# Mutating a nanobody against a Fusobacterium DNA-binding protein

This site on a Fusobacterium DNA-binding protein poses a problem of mixed chemistry. Its helices and loops present aromatic and aliphatic groups beside acidic and basic ones, so a binder must cover nonpolar surface without burying unpartnered charges. All structures and binding effects here come from computation and are not experimental findings.

Target: MDNKNKRSGRKTGKITVGMNHEEYIFYKLSRLSKVDKKLARAMVRDLGVWTSPKKAAAYLTKYVSTIYEKINSKEIFAKKVGNKYLILTESLVLLLEGIDN

Starting nanobody (VHH): QVQLVESGGGLVQAGGSLRLSCAASGNISSLAIMGWYRQTPGSQRELVATIFVRNGNYAGNTNYVDSVKGRFTISGDNAKNTVYLQMSSLKPEDTAVYYCNLANYYLGLVDSDDYWGQGTQVTVSS

The predicted pose of the binder on its target:
Amino acid sequence: MDNKNKRSGRKTGKITVGMNHEEYIFYKLSRLSKVDKKLARAMVRDLGVWTSPKKAAAYLTKYVSTIYEKINSKEIFAKKVGNKYLILTESLVLLLEGIDN
Amino acid sequence: QVQLVESGGGLVQAGGSLRLSCAASGNISSLAIMGWYRQTPGSQRELVATIFVRNGNYAGNTNYVDSVKGRFTISGDNAKNTVYLQMSSLKPEDTAVYYCNLANYYLGLVDSDDYWGQGTQVTVSS
Repeated sequence: MDNKNKRSGRKTGKITVGMNHEEYIFYKLSRLSKVDKKLARAMVRDLGVWTSPKKAAAYLTKYVSTIYEKINSKEIFAKKVGNKYLILTESLVLLLEGIDN
Repeated sequence: QVQLVESGGGLVQAGGSLRLSCAASGNISSLAIMGWYRQTPGSQRELVATIFVRNGNYAGNTNYVDSVKGRFTISGDNAKNTVYLQMSSLKPEDTAVYYCNLANYYLGLVDSDDYWGQGTQVTVSS
């Protein structure tokens, strides 16, 4: 009951308990379905490997504030360079969950 | 290209221990996940444990499925590019073919490489 399995602040499944943000995203990307991989490849083709919150929002037909929320909630992967975020484009596919459900 | 060679499986009585090894040859990316899966006939492969590998360092975070926590330990040896699964307190329900997996992650290449070993049988008798 006091073990390491309860350190994560988010319960996303049995195997993901205890992962840091980067590990969680990489794990999810490594387990994409063939359909989701094709979609992620199309996003990278259209937006480049790294993209901005503004370009991501436009591409997904979402408000930019929604993209910032997803960065802050750690649902997508971004790095801060100066005062700007660069989003790993392929991680945007994780916002389209259930595409093959 | 990566090849994975598993070893260490066998027959053991309940309560016993085994250590599985998975030697990787080839280039492991700067960010990779290695893990152990198991499969019984008629079922899909089920994840058992993972370890994150960063720049050849097998000291990343580890994760386990609940049914093996406290009994199994995943670890790695940087010099040998080898991942181990130390299995203790084995139960008949741990009987399965155990597969090593490596997912190389290359930033910007969505088709990350996903490699599997051929599997090693673990049989736990009562």

Residues are numbered sequentially along each chain, not by an antibody scheme. Mutations always refer to the binder, and each mutant is compared with the parent sequence, the best design up to that point.

## Y105S

CDR3 residue Y105 packs against target F26, L29 and E90 and hydrogen-bonds to E90. The predicted binding verdict on Y105S is neutral, and the parent stays. Serine retains only F26, while binder R54 gains a salt bridge to target E23 that may offset the loss.

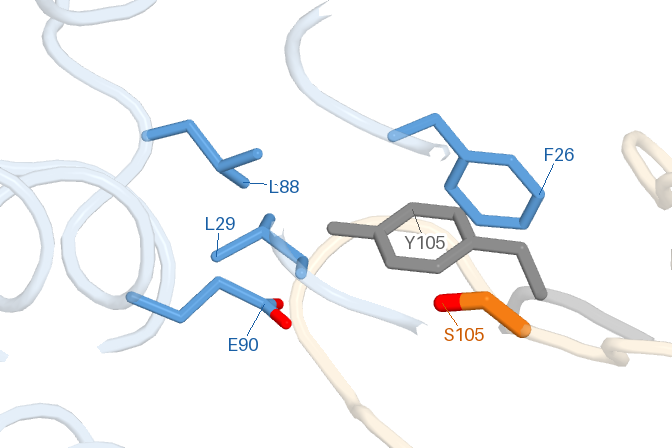
Y105S near target F26, L29, L88 and E90, with the old side chain gray, the new one orange and target residues blue. Throughout, dashed lines are the polar contacts of just the one model drawn; the discussion ignores those that don't recur across predictions.

## I33L

In CDR1, I33 lies against target F26 and Y27. With I33L, the parent is matched in predicted binding and is retained. Leucine touches only Y27, suggesting that this F26 contact is dispensable.

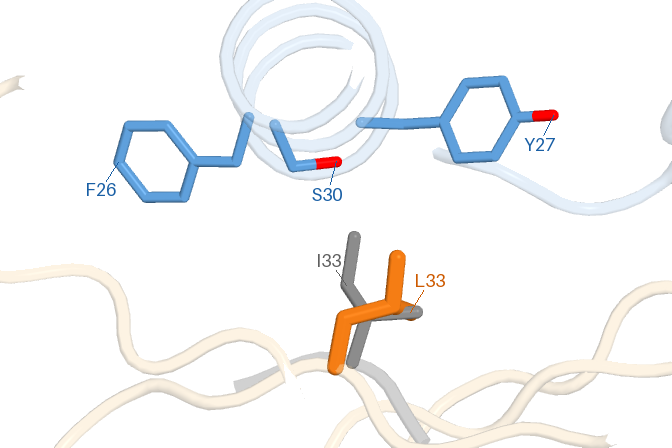
I33L with target F26, Y27 and S30.

## F52D and G108M

F52 in CDR2 contacts target E23 and F26, and the backbone of G108 in CDR3 hydrogen-bonds to target E90. This mutant is predicted to bind worse and is dropped. It cannot be placed reliably on the target. Aspartate may repel E23, or methionine may crowd the loop.

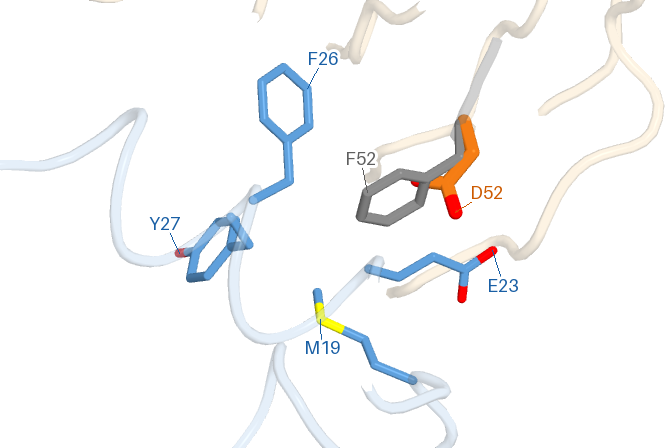
F52D laid onto the parent's pose, with target M19, E23, F26 and Y27.

## L107I

CDR3 residue L107 rests on target L88. Modelled binding places L107I above the parent, which it replaces. Isoleucine packs against target F26, which binder F52 releases. Binder R54 gains a salt bridge to target E23, and binder N61 bonds to the target G18 backbone. Branching nearer the backbone may suit the aromatic surface better.

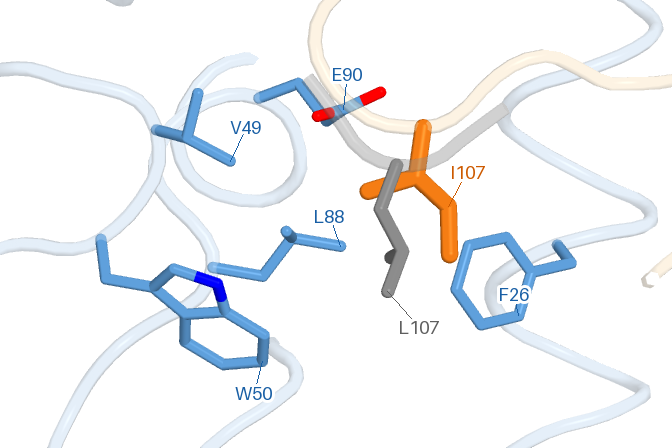
L107I with target F26, V49, W50, L88 and E90.

## Y105R

Y105 now contacts target F26, L29 and S30 and hydrogen-bonds to E90. The predicted verdict on Y105R is unfavorable. Arginine forms a salt bridge with E90 but gives up S30, and binder L109 loses a backbone bond to target R41. Charge pairing apparently does not repay these losses.

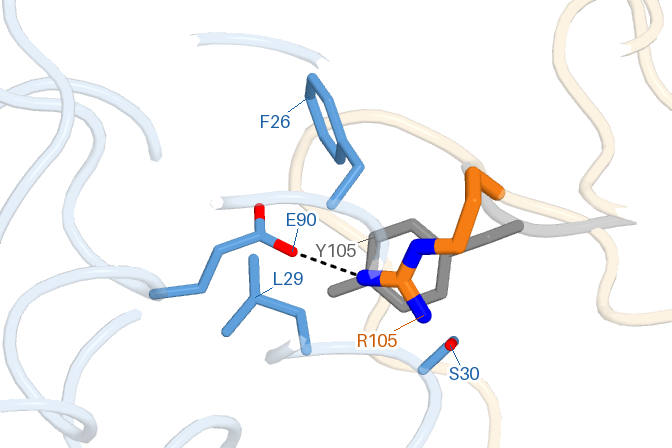
Y105R with target F26, L29, S30 and E90.

## V110G

V110 in CDR3 packs against target A40, R41 and E90, with a backbone bond to R41. V110G is predicted to outperform the parent and is carried forward. Glycine makes a backbone bond to E90, binder D111 settles against R41, and binder S112 gains a backbone bond to target K37. Although other hydrogen bonds are lost, removing the side chain probably lets the loop fit more closely.

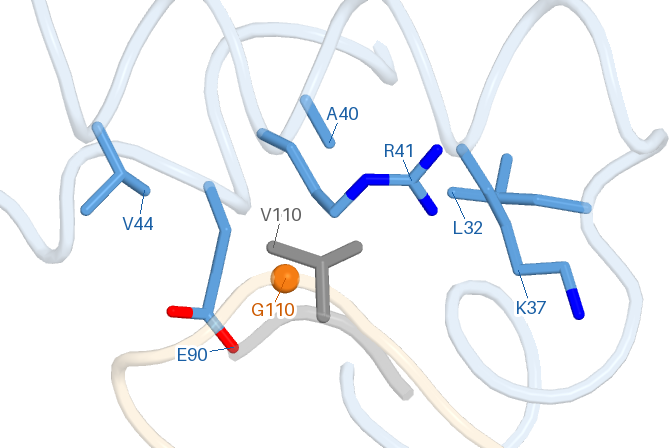
V110G with target L32, K37, A40, R41, V44 and E90.

## M34V and A103V

M34 in CDR1 has no persistent target contact, and A103 in CDR3 only grazes target S30 and R31. The double mutant is expected to bind better, and both mutations are kept. V103 packs against S30 as binder Y105 releases it, while V34 remains out of contact. V103 may fill a small gap, but an indirect effect of V34 is also possible.

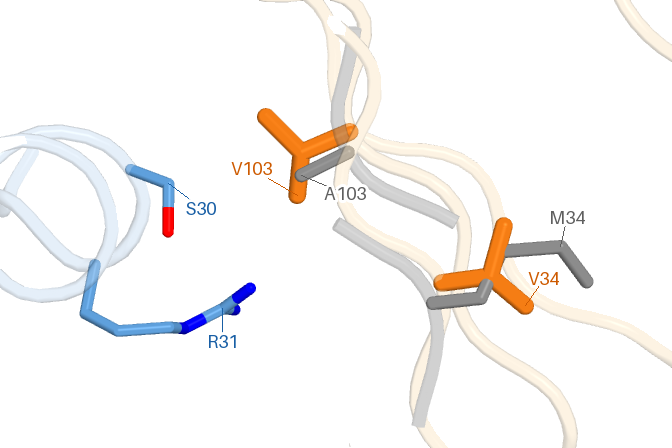
A103V and M34V, with target S30 and R31.

## V103P and I107T

V103 contacts target S30, and I107 contacts target F26. Predicted binding puts this mutant far below the parent, and no dependable pose emerges. Proline may distort CDR3, and threonine offers F26 less nonpolar surface, but their effects cannot be separated.

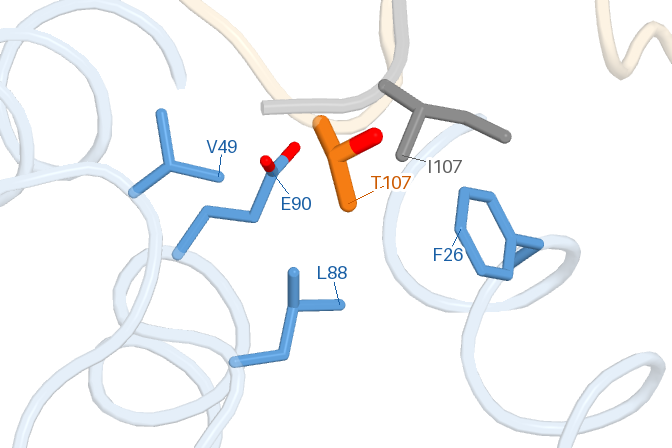
I107T with target F26, V49, L88 and E90.

## I107R and S112E

I107 leans on target F26, and the S112 backbone bonds to target K37. The predicted verdict is strongly unfavorable, again without a credible pose. A charge replacing the hydrophobic contact at 107 is one plausible cause, though glutamate may contribute.

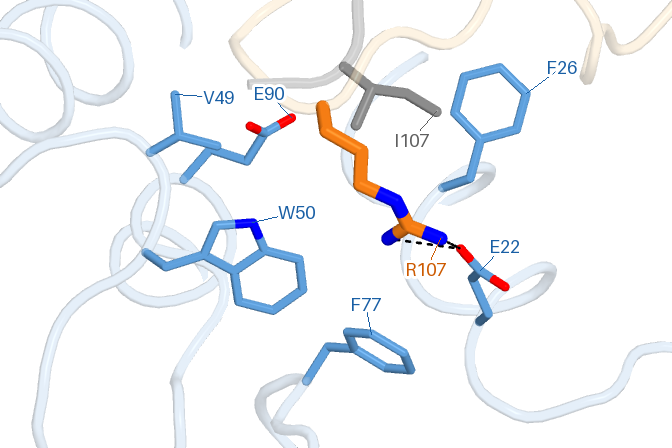
I107R with target E22, F26, V49, W50, F77 and E90.

## V103L

V103 sits against target S30. With V103L, the parent remains by far the better predicted binder. Leucine still reaches S30, but binder L47, N101 and D111 lose contacts with target Y27, R31 and R41, respectively. The longer side chain probably disturbs the surrounding fit.

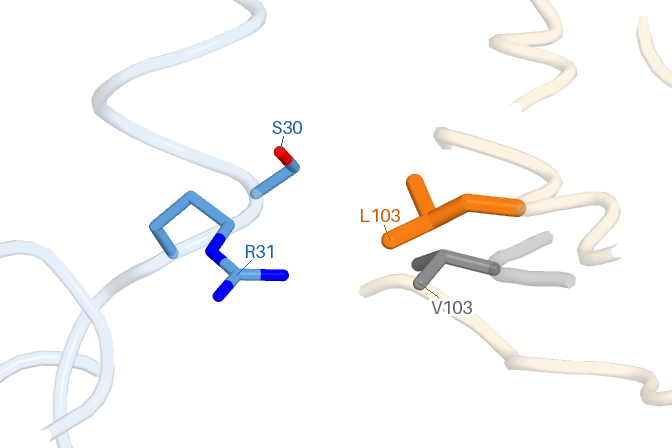
V103L with target S30 and R31.

## T50M and L109S

T50 in CDR2 packs against target Y27, and L109 in CDR3 brushes target R41, V44 and E90. This mutant is predicted to bind better and becomes the parent. M50 spans target I15, M19 and Y27, and the S109 backbone bonds to E90. In the binder framework, N63 bonds to the target I15 and V17 backbones and V65 meets I15, although binder N101 loses target R31. Fuller hydrophobic packing and a better-seated loop could both contribute.

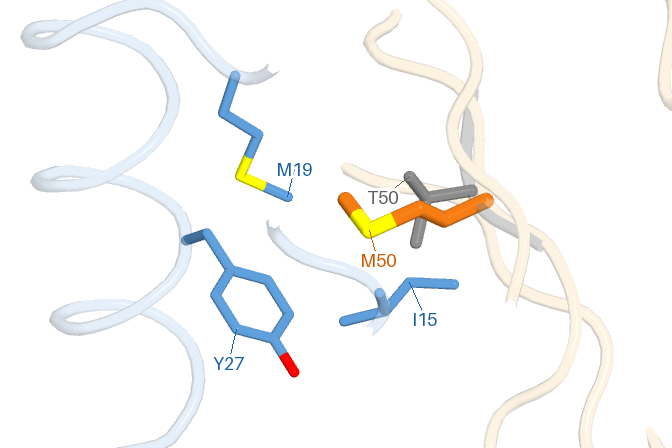
T50M with target I15, M19 and Y27.

## Y105E and I107R

Y105 contacts target F26, L29, S30 and E90, while I107 contacts F26. In predicted binding, this mutant ranks far below the parent. The pose shifts, E105 lies near the like-charged target E22, and R107 finds no stable partner. Binder G108 and S109 lose their bonds to E90. Repulsion and lost packing are both plausible causes.

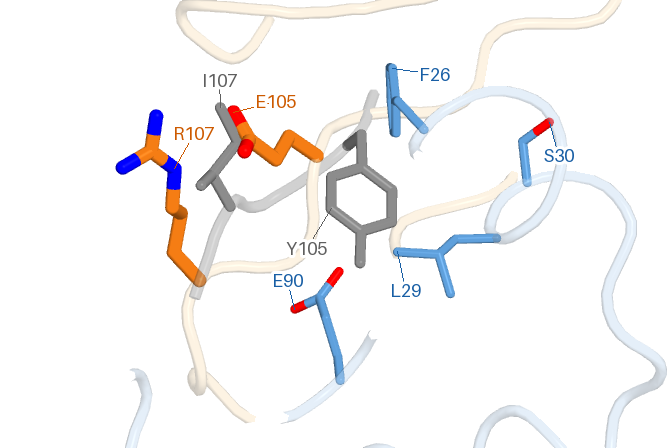
Y105E and I107R, with target F26, L29, S30 and E90.

## I33T and G108T

I33 now only skims target F26, Y27 and S30, and the G108 backbone bonds to target E90. The predicted verdict is strongly unfavorable. T33 makes no lasting contact, T108 grazes target V49, and neither T108 nor binder S109 bonds to E90. Loop disruption is a likely cause, though T33 may share responsibility.

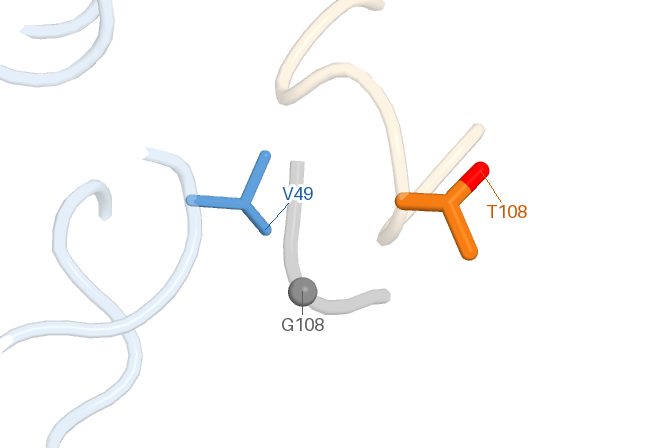
G108T near target V49, with the parent laid onto the new pose.

## D111S

CDR3 residue D111 packs against target R41 and forms a salt bridge with it. With D111S, the parent stays ahead in predicted binding. Serine scarcely reaches R41, and contacts with target I15, V17 and S30 are lost elsewhere. The charge pair probably helps anchor the loop.

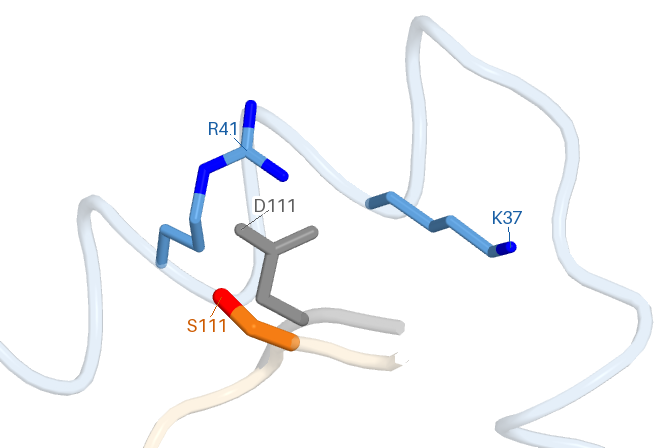
D111S with target K37 and R41.

## S112W

S112 in CDR3 bonds to target K37 through its backbone. S112W is predicted to bind far worse and is discarded. Tryptophan keeps that bond and adds packing against target L29, S30, L32 and K37, but binder N63 loses its bonds to target I15 and V17. The local gain may displace the framework.

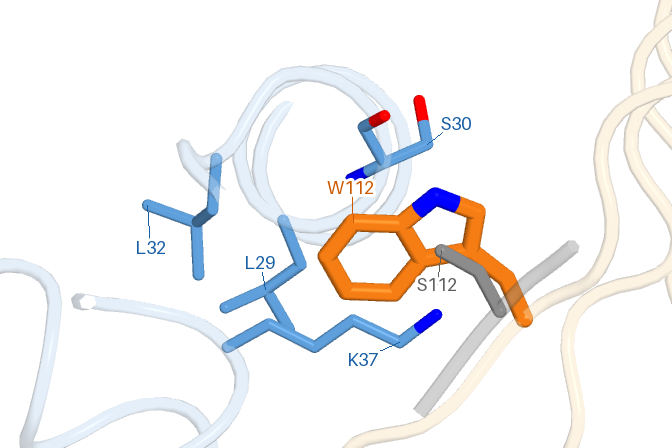
S112W with target L29, S30, L32 and K37.

## Y105F

Y105 covers target F26, L29 and S30 and reaches E90 through a hydrogen bond. Modelled binding places Y105F below the parent. The ring keeps the first three contacts but loses E90, and binder V65 leaves target I15. The hydroxyl appears useful in this background, although Y105S loses the same bond without predicted cost in the starting design.

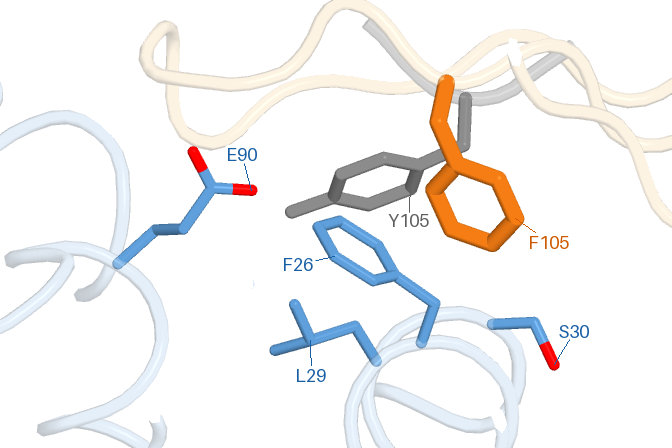
Y105F with target F26, L29, S30 and E90.

## I107G

I107 packs against target F26. The predicted verdict on I107G is strongly unfavorable. Glycine only brushes target V49, binder Y105 trades E90 for bonds to the target F26 and S30 backbones, and binder N63 loses target backbone bonds. Isoleucine probably positions its neighbors as well as covering F26.

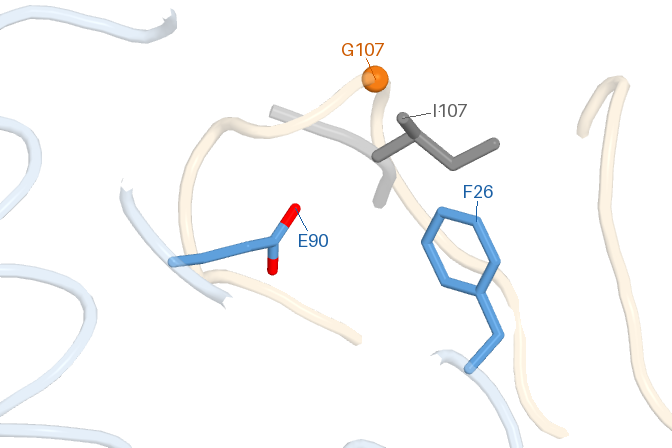
I107G with target F26 and E90.

## G110L

G110 lightly touches target K37, A40, R41, V44 and E90. With G110L, the parent remains much the better predicted binder. Leucine packs against A40, R41 and E90, but binder N63 and V65 lose contacts along the target I15–V17 stretch. As with valine, bulk here seems to hinder the wider fit.

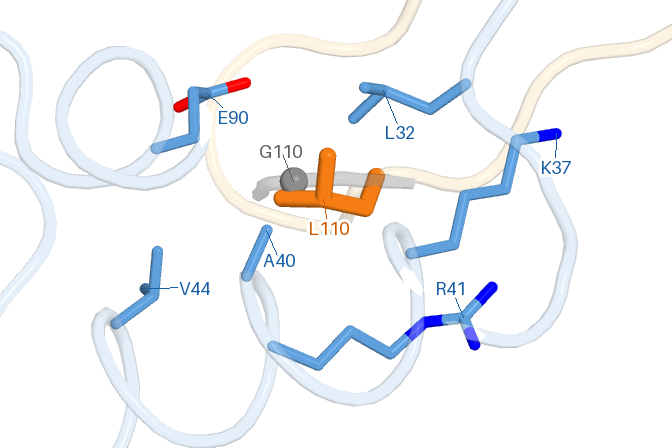
G110L with target L32, K37, A40, R41, V44 and E90.

## G108R

The G108 backbone hydrogen-bonds to target E90. G108R is expected to bind far worse and is not kept. Arginine loses that bond and forms no salt bridge, merely grazing target V49. Binder N101 regains target R31, but framework contacts with target I15 and V17 are lost. Together with the methionine and threonine mutants, this suggests that the loop needs glycine's small size or flexibility.

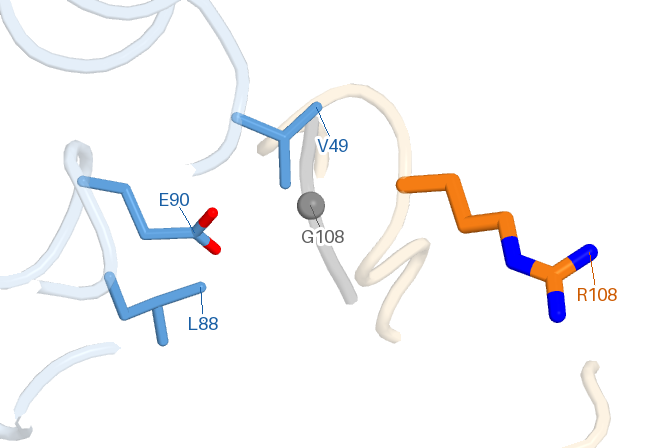
G108R with target V49, L88 and E90.

## The resulting design

The best design carries M34V, T50M, A103V, L107I, L109S and V110G. It is predicted to bind far better than the starting nanobody, with a confidently modelled interface.

Final sequence: QVQLVESGGGLVQAGGSLRLSCAASGNISSLAIVGWYRQTPGSQRELVAMIFVRNGNYAGNTNYVDSVKGRFTISGDNAKNTVYLQMSSLKPEDTAVYYCNLVNYYIGSGDSDDYWGQGTQVTVSS

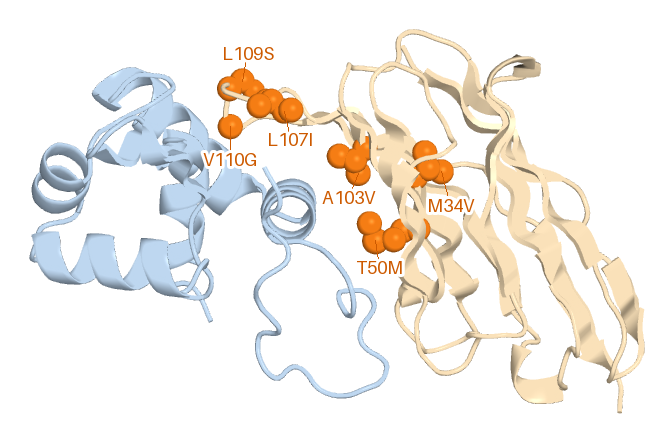
The final complex, with the target pale blue, the binder pale orange and side chains that differ from the start as orange spheres.

## What this target wants from a binder

The predictions favor hydrophobic cover for target F26 from binder I107 and Y105, with the tyrosine hydroxyl reaching target E90. Around E90 they favor backbone hydrogen bonds from a compact G108–S109–G110 segment. Target R41 suits an acidic partner at binder position 111, while valine fits at 103 and serine at 112. On the other side of the interface, the favored design covers target I15, M19 and Y27 with M50, and bonds to the target backbone through N63.

The predictions disfavor side chains at binder positions 108 and 110, extra bulk at 103 or 112, loss of the hydrophobe at 107, and charge at 105. Added local contacts are a poor guide when they cost the framework its hold on target I15 and V17.